# A nanobody against a winged helix-turn-helix protein

The target, a winged helix-turn-helix domain-containing protein from Bacillota (possibly one domain of it): MMNLNRNNTHIRRTPVPTDLLLNPHLSNDAKAAAAILYTYDDSRWSLAEMAAGLHTTEEKLSEIFSVLNEWGYLNIHFEDGVSVLMLL

The starting nanobody: EVQLVESGGGLVQPGGSLTLSCAASGFTFTPLLMAWYRQAPGKKRELVAGILTPRITDYMDSVKGRFTISRDNAKNSVYLQMNSLRAEDTAVYYCAAGAGFRLVPDYWGQGTLVTVSS

This is the structural model for those sequences.
């Protein structure tokens, strides 16, 4: 039997939806981009910075965002003052 | 210095059309979210439309089907095509940009007046 344990670590962690990570319809780049989104609720990211970190282009990243939106992982929600909500 | 400059406002008859443009300068990165707001006299500023990618957009209910937001990242510009204009669309329209995934506008333009009147 195999056990995966993460005890007594000082490494920061970010919860990411398991069904997103195991979704066979998402590319590896889409999963990586989604995981990065979950690290930065209040962070400021540009498309250029995220694309550079993923070794991709802004255009490819925009396509990734569209796929994440089709699956319900990414959406824009507008209310007083306007907010973007990451949806599962 | 970061600047957002709106243009394209003016006087138009009901049923008419206008295209608003917003040119962004002084950014060292492409803003992730861009949006149009409007404020009519005596009312709170309200979000009209927002855009993340060309395929991920949202609109307030009263403008759906009439207004279209688009962006050109190479020019750091955002546009609002306004069709079938109504008197209630009269307002000062503001371009806004957010640097992150939360559309809390960090930057605002000075506004362009749209008047819809006979």
């Amino acid at each position: 039997m195999m056990n995966l344990n993460r005890n007594n670590t000082h490494i920061r962690r970010t919860p990411v939806p398991t069904d997103l990570l195991l979704n066979p319809h998402l590319s590896n780049d889409a999963k990586a981009a989604a995981a990065i989104l979950y690290t930065y609720d209040d962070s400021r990211w540009s498309l250029a910075e995220m694309a550079a970190g993923l070794h991709t282009t802004e255009e490819k990243l925009s396509e990734i965002f569209s796929v994440l939106n089709e699956w319900g992982y990414l959406n824009i929600h507008f209310e007083d003052g306007v907010s973007v909500l990451m949806l599962l | 210095e970061v600047q957002l400059v709106e243009s394209g406002g003016g006087l138009v008859q009901p049923g008419g059309s206008l295209t608003l443009s917003c040119a962004a300068s002084g950014f060292t990165f492409t803003p992730l979210l861009m949006a149009w707001y409007r404020q009519a006299p005596g009312k709170k500023r309200e979000l009209v439309a927002g855009i993340l990618t060309p395929r991920i957009t949202d609109y307030m209910d009263s403008v759906k089907g009439r207004f279209t937001i688009s962006r050109d990242n190479a020019k750091n510009s955002v546009y609002l095509q306004m069709n079938s204009l109504r008197a209630e669309d009269t307002a000062v329209y503001y371009c806004a940009a957010g640097a992150g995934f939360r559309l809390v506008p960090d930057y605002w333009g000075q506004g362009t007046l749209v008047t819809v009147s006979s």

The site spans the target's helices, strands and a loop. The binder's CDR1 loop meets target S46 and L47, while CDR2 lies across helix residues S62, F65 and N69 and strand residues I76 and F78. In CDR3, binder F101 nestles among target L37, W45 and M50, and binder D106 forms a salt bridge with target R44.

Every structure and change in binding described here is predicted by computation rather than measured. Replacements are always in the binder, and numbering runs sequentially along each chain, without an antibody scheme.

## CDR3 and the target's loop

What happens with R102→S, where the CDR3 arginine only grazes target D42 and V84? The design is predicted to bind worse, so the starting sequence remains the running best. It cannot be placed reliably on the target, and arginine's faint contacts do not explain the loss.

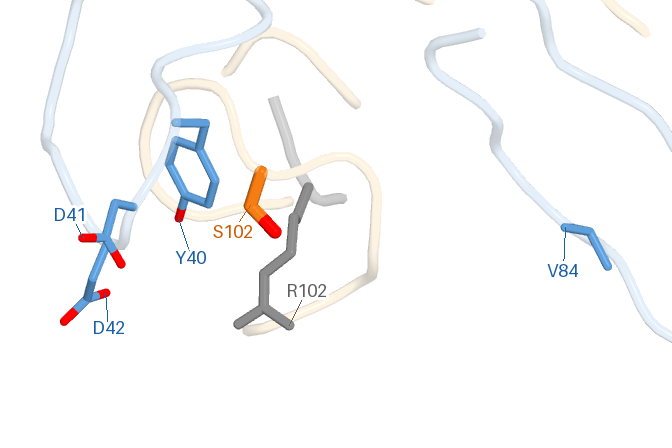
R102→S, with the old side chain gray, the new one orange, and target Y40, D41, D42 and V84 blue. Only one of the repeated predictions is pictured each time, with dashes for its possible hydrogen bonds; the discussion ignores those that don't recur across predictions.

How does T53→V/G100→T/R102→D fare? T53 in CDR2 rests against target S62 and F65, G100 skims target S43, R44 and W45, and R102 grazes target D42 and V84.

This design outperforms the start in silico and becomes the running best. D102 forms a salt bridge with target R44, T100 lies against R44 and W45, and V53 keeps the S62 contact. Binder F101 gains a backbone-to-backbone hydrogen bond with target W45, binder I56 and D58 reach target L74 and H77 respectively, and binder F29 leaves target S46. A closer fit to the loop around R44 may be responsible, though no single replacement can take the credit.

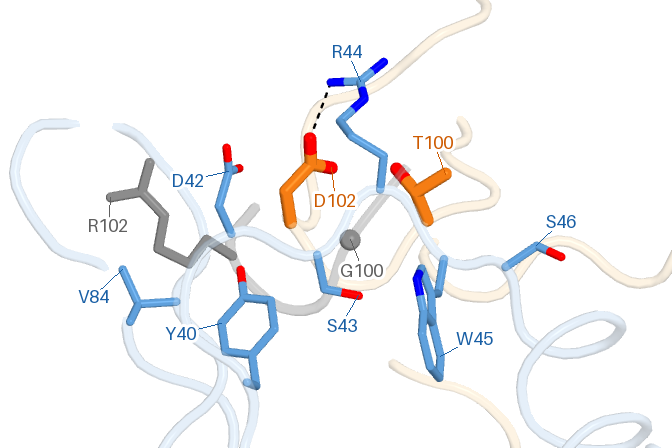
R102→D and G100→T beside target residues including D42, S43, R44 and W45.

## Across the target's strands, loop and helices

What does L33→F do in CDR1, where leucine just reaches target S83? Predicted binding is stronger, and F33 is carried forward. The phenylalanine sits against S83, suggesting that its larger ring fills space beside the strand that leucine leaves open.

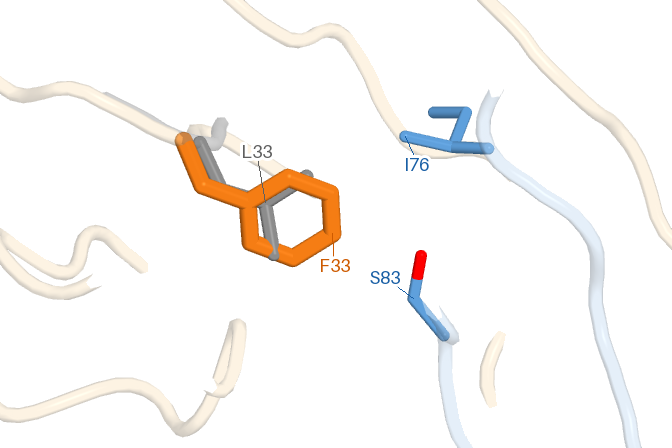
L33→F beside target I76 and S83.

What follows from G50→K/T100→D/D106→G? G50 in CDR2 brushes target I76 and F78, T100 hydrogen-bonds to target R44 and leans on R44 and W45, and D106 pairs with R44's charge.

The design is predicted to bind far worse than the running best, and no dependable arrangement of the complex emerges. Glycine cannot keep the salt bridge and lysine may crowd the strand, but the three effects cannot be separated.

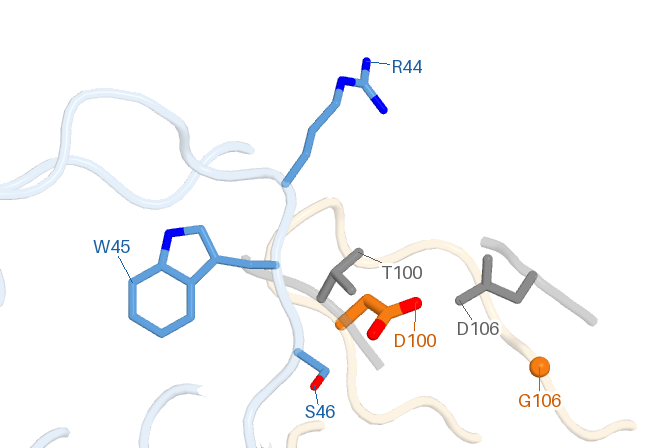
T100→D and D106→G with target R44, W45 and S46.

How does P54→D affect CDR2, whose proline lightly touches target S62, F65 and S66? It underperforms in silico, so proline stays. Aspartate makes only glancing contact with S62 and S66. With so little changing at the interface, the cost may lie in losing proline's ring, which restricts the backbone and can hold a loop in shape.

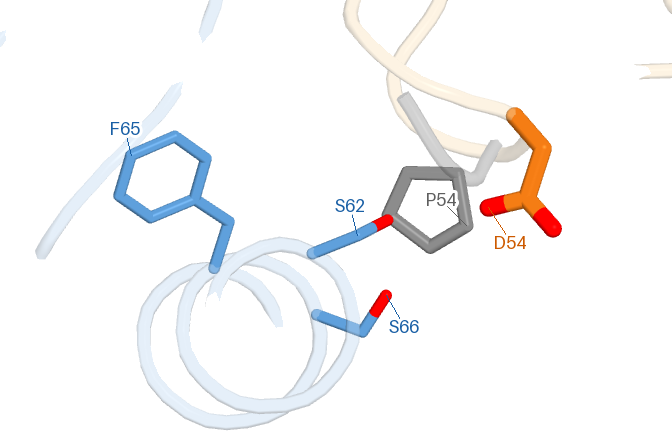
P54→D beside target S62, F65 and S66.

What about L32→E, at a CDR1 leucine that rests on target L47? Predicted binding is much weaker, and the running best keeps its leucine. Glutamate still contacts target L47 and even hydrogen-bonds to its backbone, but binder F101 loses touch with target L37 and M50. A charge beside this hydrophobic patch probably costs more than the hydrogen bond repays, and may unseat the neighboring ring.

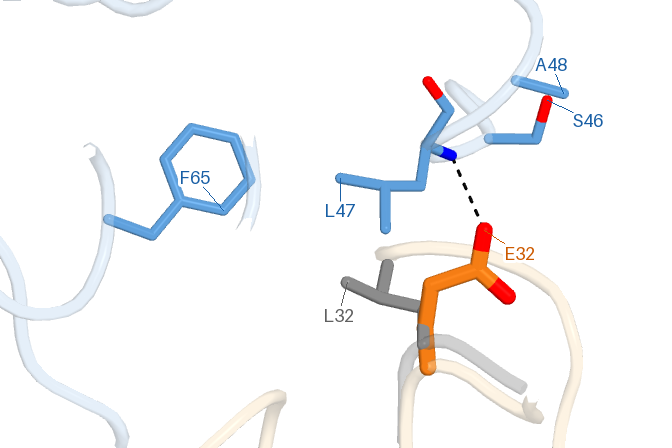
L32→E with target S46, L47, A48 and F65.

What comes of T30→D/V53→Y/D102→E? In the running best, T30 skims target L47 and E58, V53 sits against target L47 and F65, and D102 lies along target R44 in a salt bridge.

The combination is predicted to destabilize the complex and is dropped. The binder shifts, with Y53 hydrogen-bonding to target E59 and E63 and, through backbone, to S62. D30 has no lasting contact, and E102 leaves R44 to hover near target G81, V82 and S83. Binder L32 gains target E58 and E59, binder F33 trades target S83 for F78, and the binder's framework L47 loses target V82 and S83. The new contacts apparently fail to offset those lost, though which replacement drives the shift is unclear.

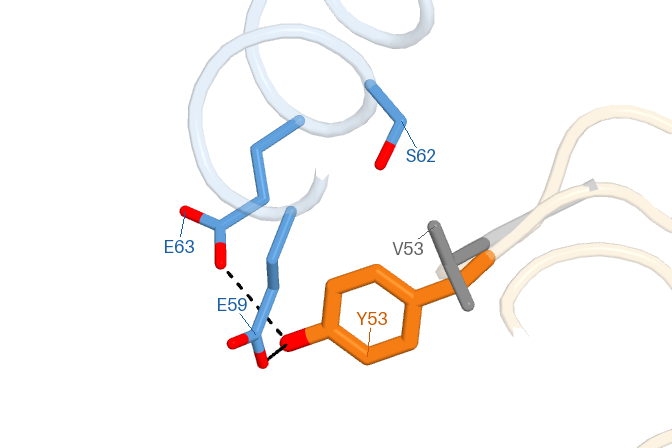
V53→Y with target E59, S62 and E63, the old binder laid onto the new pose.

## CDR3 beside the strands and loop

What is the effect of L103→T, where leucine lies against target I76, S83, V84 and L85? The design is predicted to bind worse, and L103 remains. Threonine hydrogen-bonds to the side chain and backbone of S83, and binder R55 gains a hydrogen bond to target S66, but the broad nonpolar contact is gone. These strands seem to reward hydrophobic coverage, perhaps because new hydrogen bonds largely replace ones already made with water.

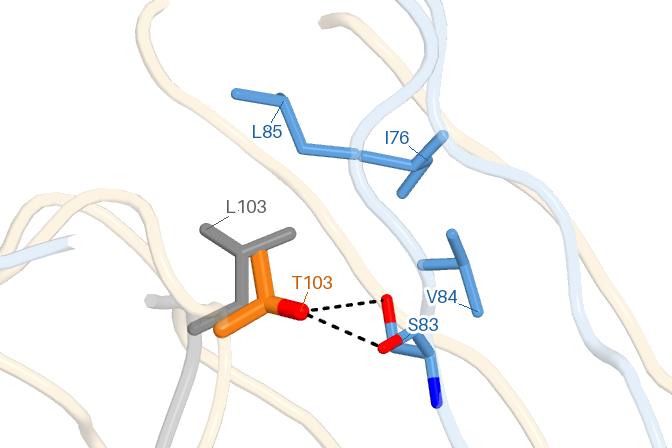
L103→T with target I76, S83, V84 and L85.

How does P54→T/A99→S/T100→G compare? P54 lightly touches target S62, F65 and S66, A99 brushes target W45, S46 and L47, and T100 contacts target R44 and W45, hydrogen-bonding to the arginine.

It underperforms the running best by a wide margin in silico, and its position on the target is uncertain. Removing a proline and adding a glycine could loosen both loops, and T100's side-chain contacts are necessarily lost, but each replacement's share is unknown.

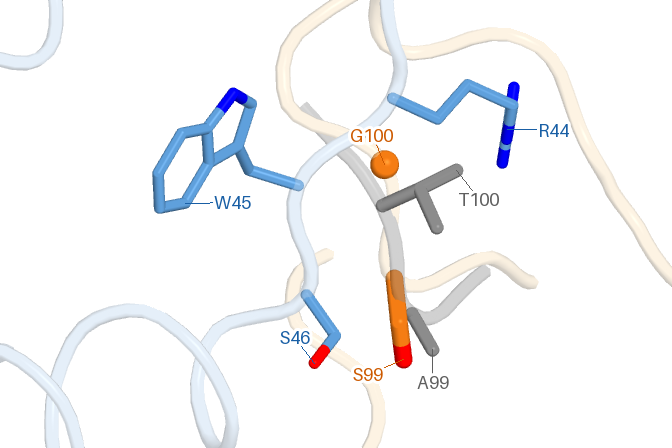
A99→S and T100→G with target R44, W45 and S46.

## CDR2 along the strand

What does D58→S change, given that aspartate lies along target I76, H77 and F78 and hydrogen-bonds to the F78 backbone? Predicted binding weakens, so D58 is retained. Serine keeps the same neighbors but lacks the hydrogen bond, probably because it is too short to reach the backbone.

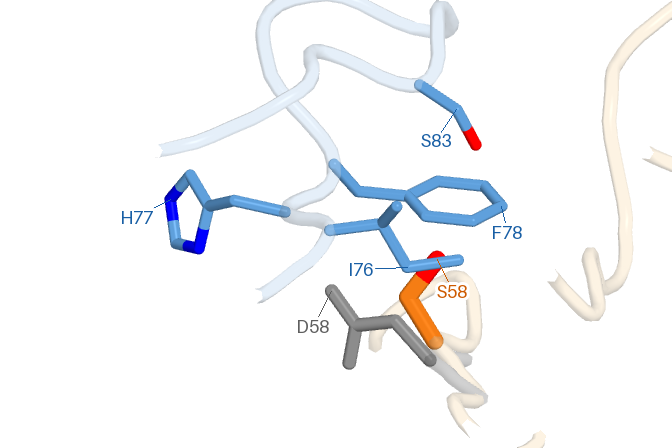
D58→S with target I76, H77, F78 and S83.

And I51→T, at an isoleucine in only marginal contact with target I76? This replacement is predicted to destabilize the complex and is left behind. Threonine touches I76 just as faintly, so the contacts offer no explanation. Isoleucine may instead support CDR2 from within the nanobody.

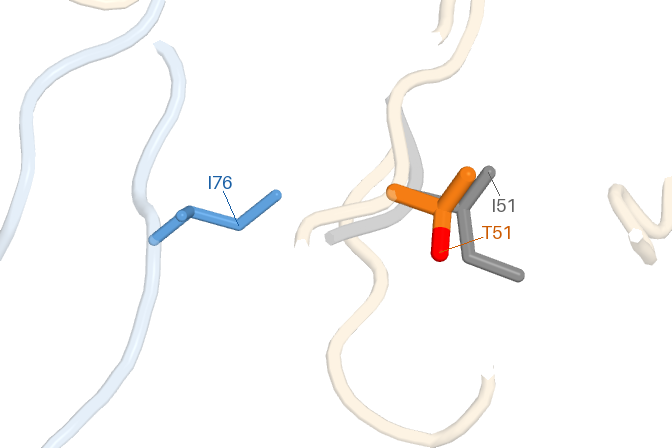
I51→T beside target I76.

## Around target R44 and the CDR2 surface

What happens with T100→R/D102→R/D106→E? All three original residues engage target R44, the aspartates through salt bridges and T100 through a hydrogen bond, with T100 also resting on target W45.

Predicted binding is far weaker, and the running best stands. No trustworthy model of the complex results. Placing arginines beside R44 plausibly turns attraction into repulsion, although their bulk or the longer acid at 106 could also matter.

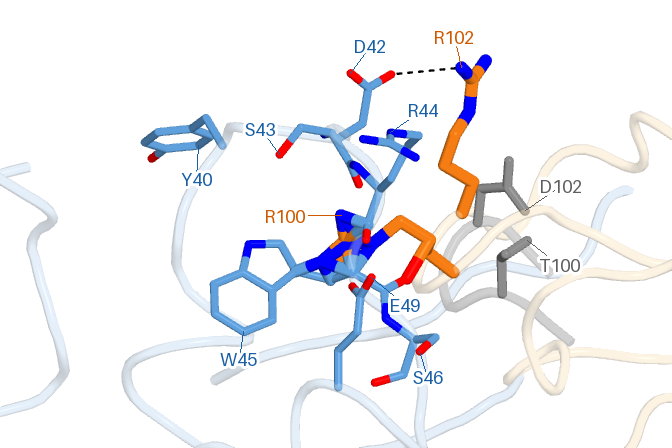
T100→R and D102→R with target residues including D42, S43, R44, W45 and E49.

Where does G50→R/I51→V/P54→K lead? The original contacts are all light: G50 with target I76 and F78, I51 with I76, and P54 with target S62, F65 and S66.

The design is predicted to destabilize the complex severely and is discarded, its placement unresolved. As with the earlier lysine, there may be no room for a long, charged side chain at 50, but losing P54 is another possible cause.

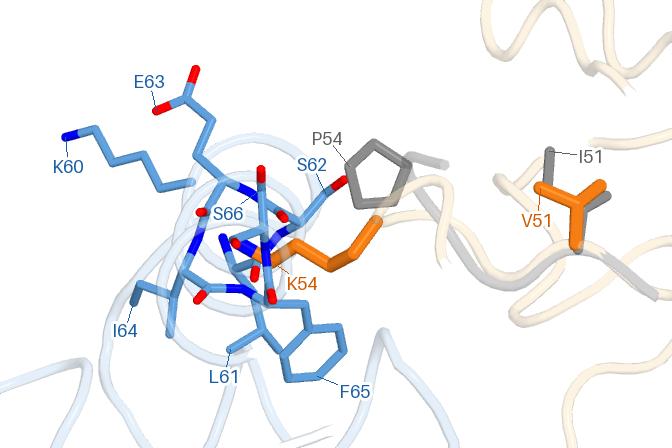
P54→K and I51→V near target K60 through S66, the variant laid onto the earlier design's pose.

## CDR1 and the rim of the interface

What results from T30→N/G98→A/A99→V? T30 skims target L47 and E58, G98 has no consistent target contact, and A99 brushes target W45, S46 and L47.

This design is predicted to bind better and takes over as the running best. Neither N30 nor A98 holds a steady contact, and V99 touches the same residues as lightly as alanine does. Binder F29, however, now settles against target L47, E58 and E59, while binder D58 loses target H77. The benefit may be indirect, with the replacements together reshaping the loops so that F29 reaches the target.

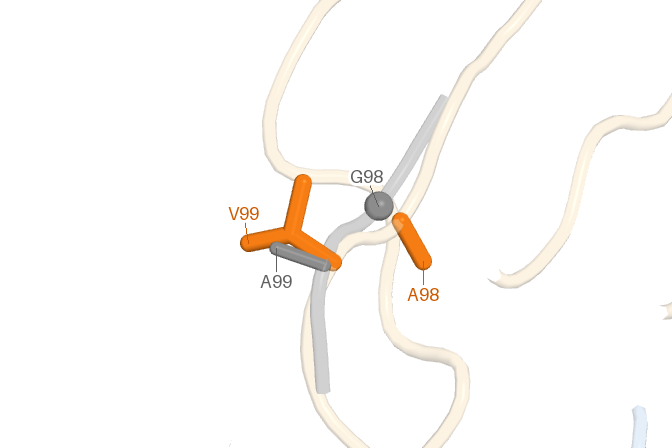
A99→V and G98→A, with no target residue close enough to be drawn.

How does P54→L fare, now that the proline rests against target S66? It underperforms in silico and is not kept. Leucine finds no stable contact, and although binder R55 gains a salt bridge with target E70, binder F29 loses target S62 and binder L52 loses target L85. Both a charged and a hydrophobic replacement fall short here, which supports a role for proline's backbone shape.

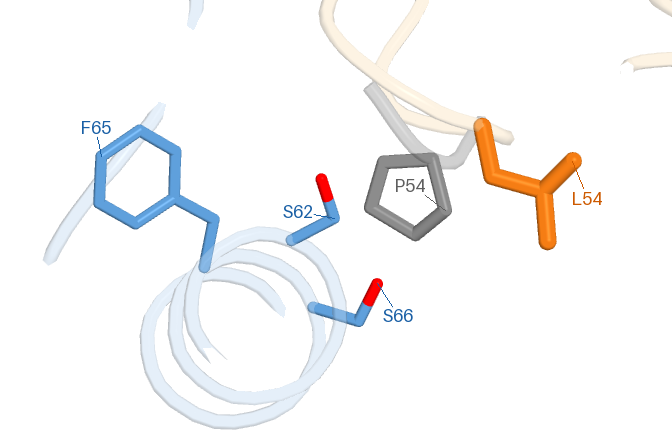
P54→L beside target S62, F65 and S66.

What does D102→T do, where aspartate forms a salt bridge with target R44, touches target S43 and shares a backbone hydrogen bond with it? Predicted binding is about the same, and the running best keeps D102. Threonine preserves the S43 interactions and lies against R44 without a salt bridge, while binder T100 loses target S46. A negative charge at 102 therefore seems dispensable in this setting.

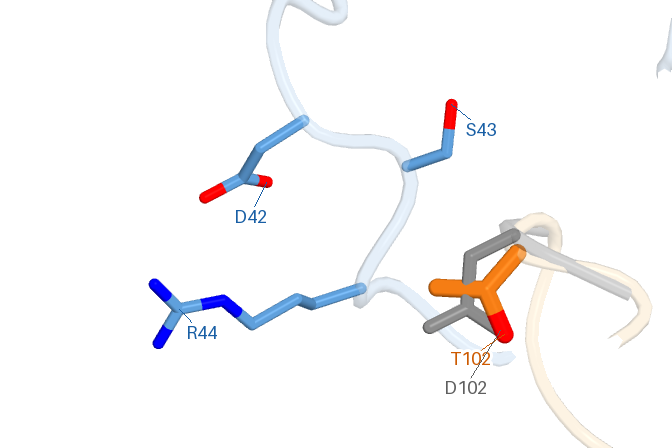
D102→T with target D42, S43 and R44.

## The whole interface

The best design overall carries T30→N/L33→F/T53→V/G98→A/A99→V/G100→T/R102→D. It is predicted to bind far better than the start, and its interface is modelled with confidence.

Its sequence: EVQLVESGGGLVQPGGSLTLSCAASGFTFNPLFMAWYRQAPGKKRELVAGILVPRITDYMDSVKGRFTISRDNAKNSVYLQMNSLRAEDTAVYYCAAAVTFDLVPDYWGQGTLVTVSS

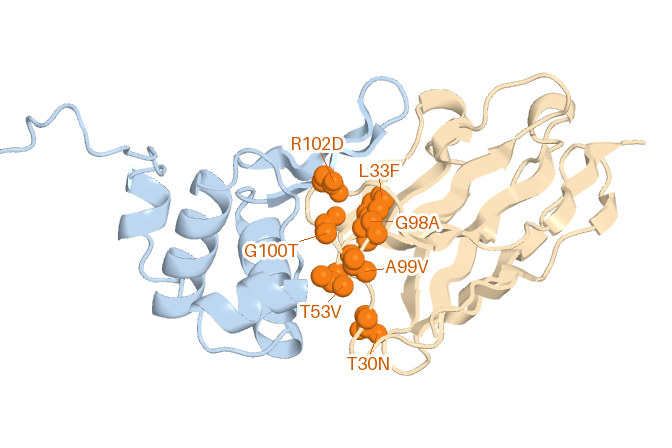
The final complex, with the target pale blue, the binder pale orange, and side chains that differ from the start as orange spheres.

The predictions favor a hydrophobic center. Binder F101, never itself replaced, sits among target L37, Y40, W45, L47, M50 and F65 and makes backbone hydrogen bonds with S43 and W45. Nearby, the binder's aromatic F29 and nonpolar L32 cover target L47, while its V53, P54 and I56 follow the helix from target S62 to N69.

Along the target's strands, the favored binder residues are an aromatic ring at 33, leucine at 103 and an aspartate at 58 that reaches the backbone of target F78, with binder L47 and L52 adding nonpolar contact. At the loop around target R44, the best designs carry threonine at 100, and either aspartate or threonine serves at 102.

The predictions argue against a negative charge at binder position 32, threonine at 51 or 103, a shorter side chain at 58, and replacing P54. On the less direct evidence of combined replacements, they also disfavor long, positive side chains at 50 or facing target R44. An added hydrogen bond or salt bridge tends to be a poor trade here when it costs hydrophobic contact.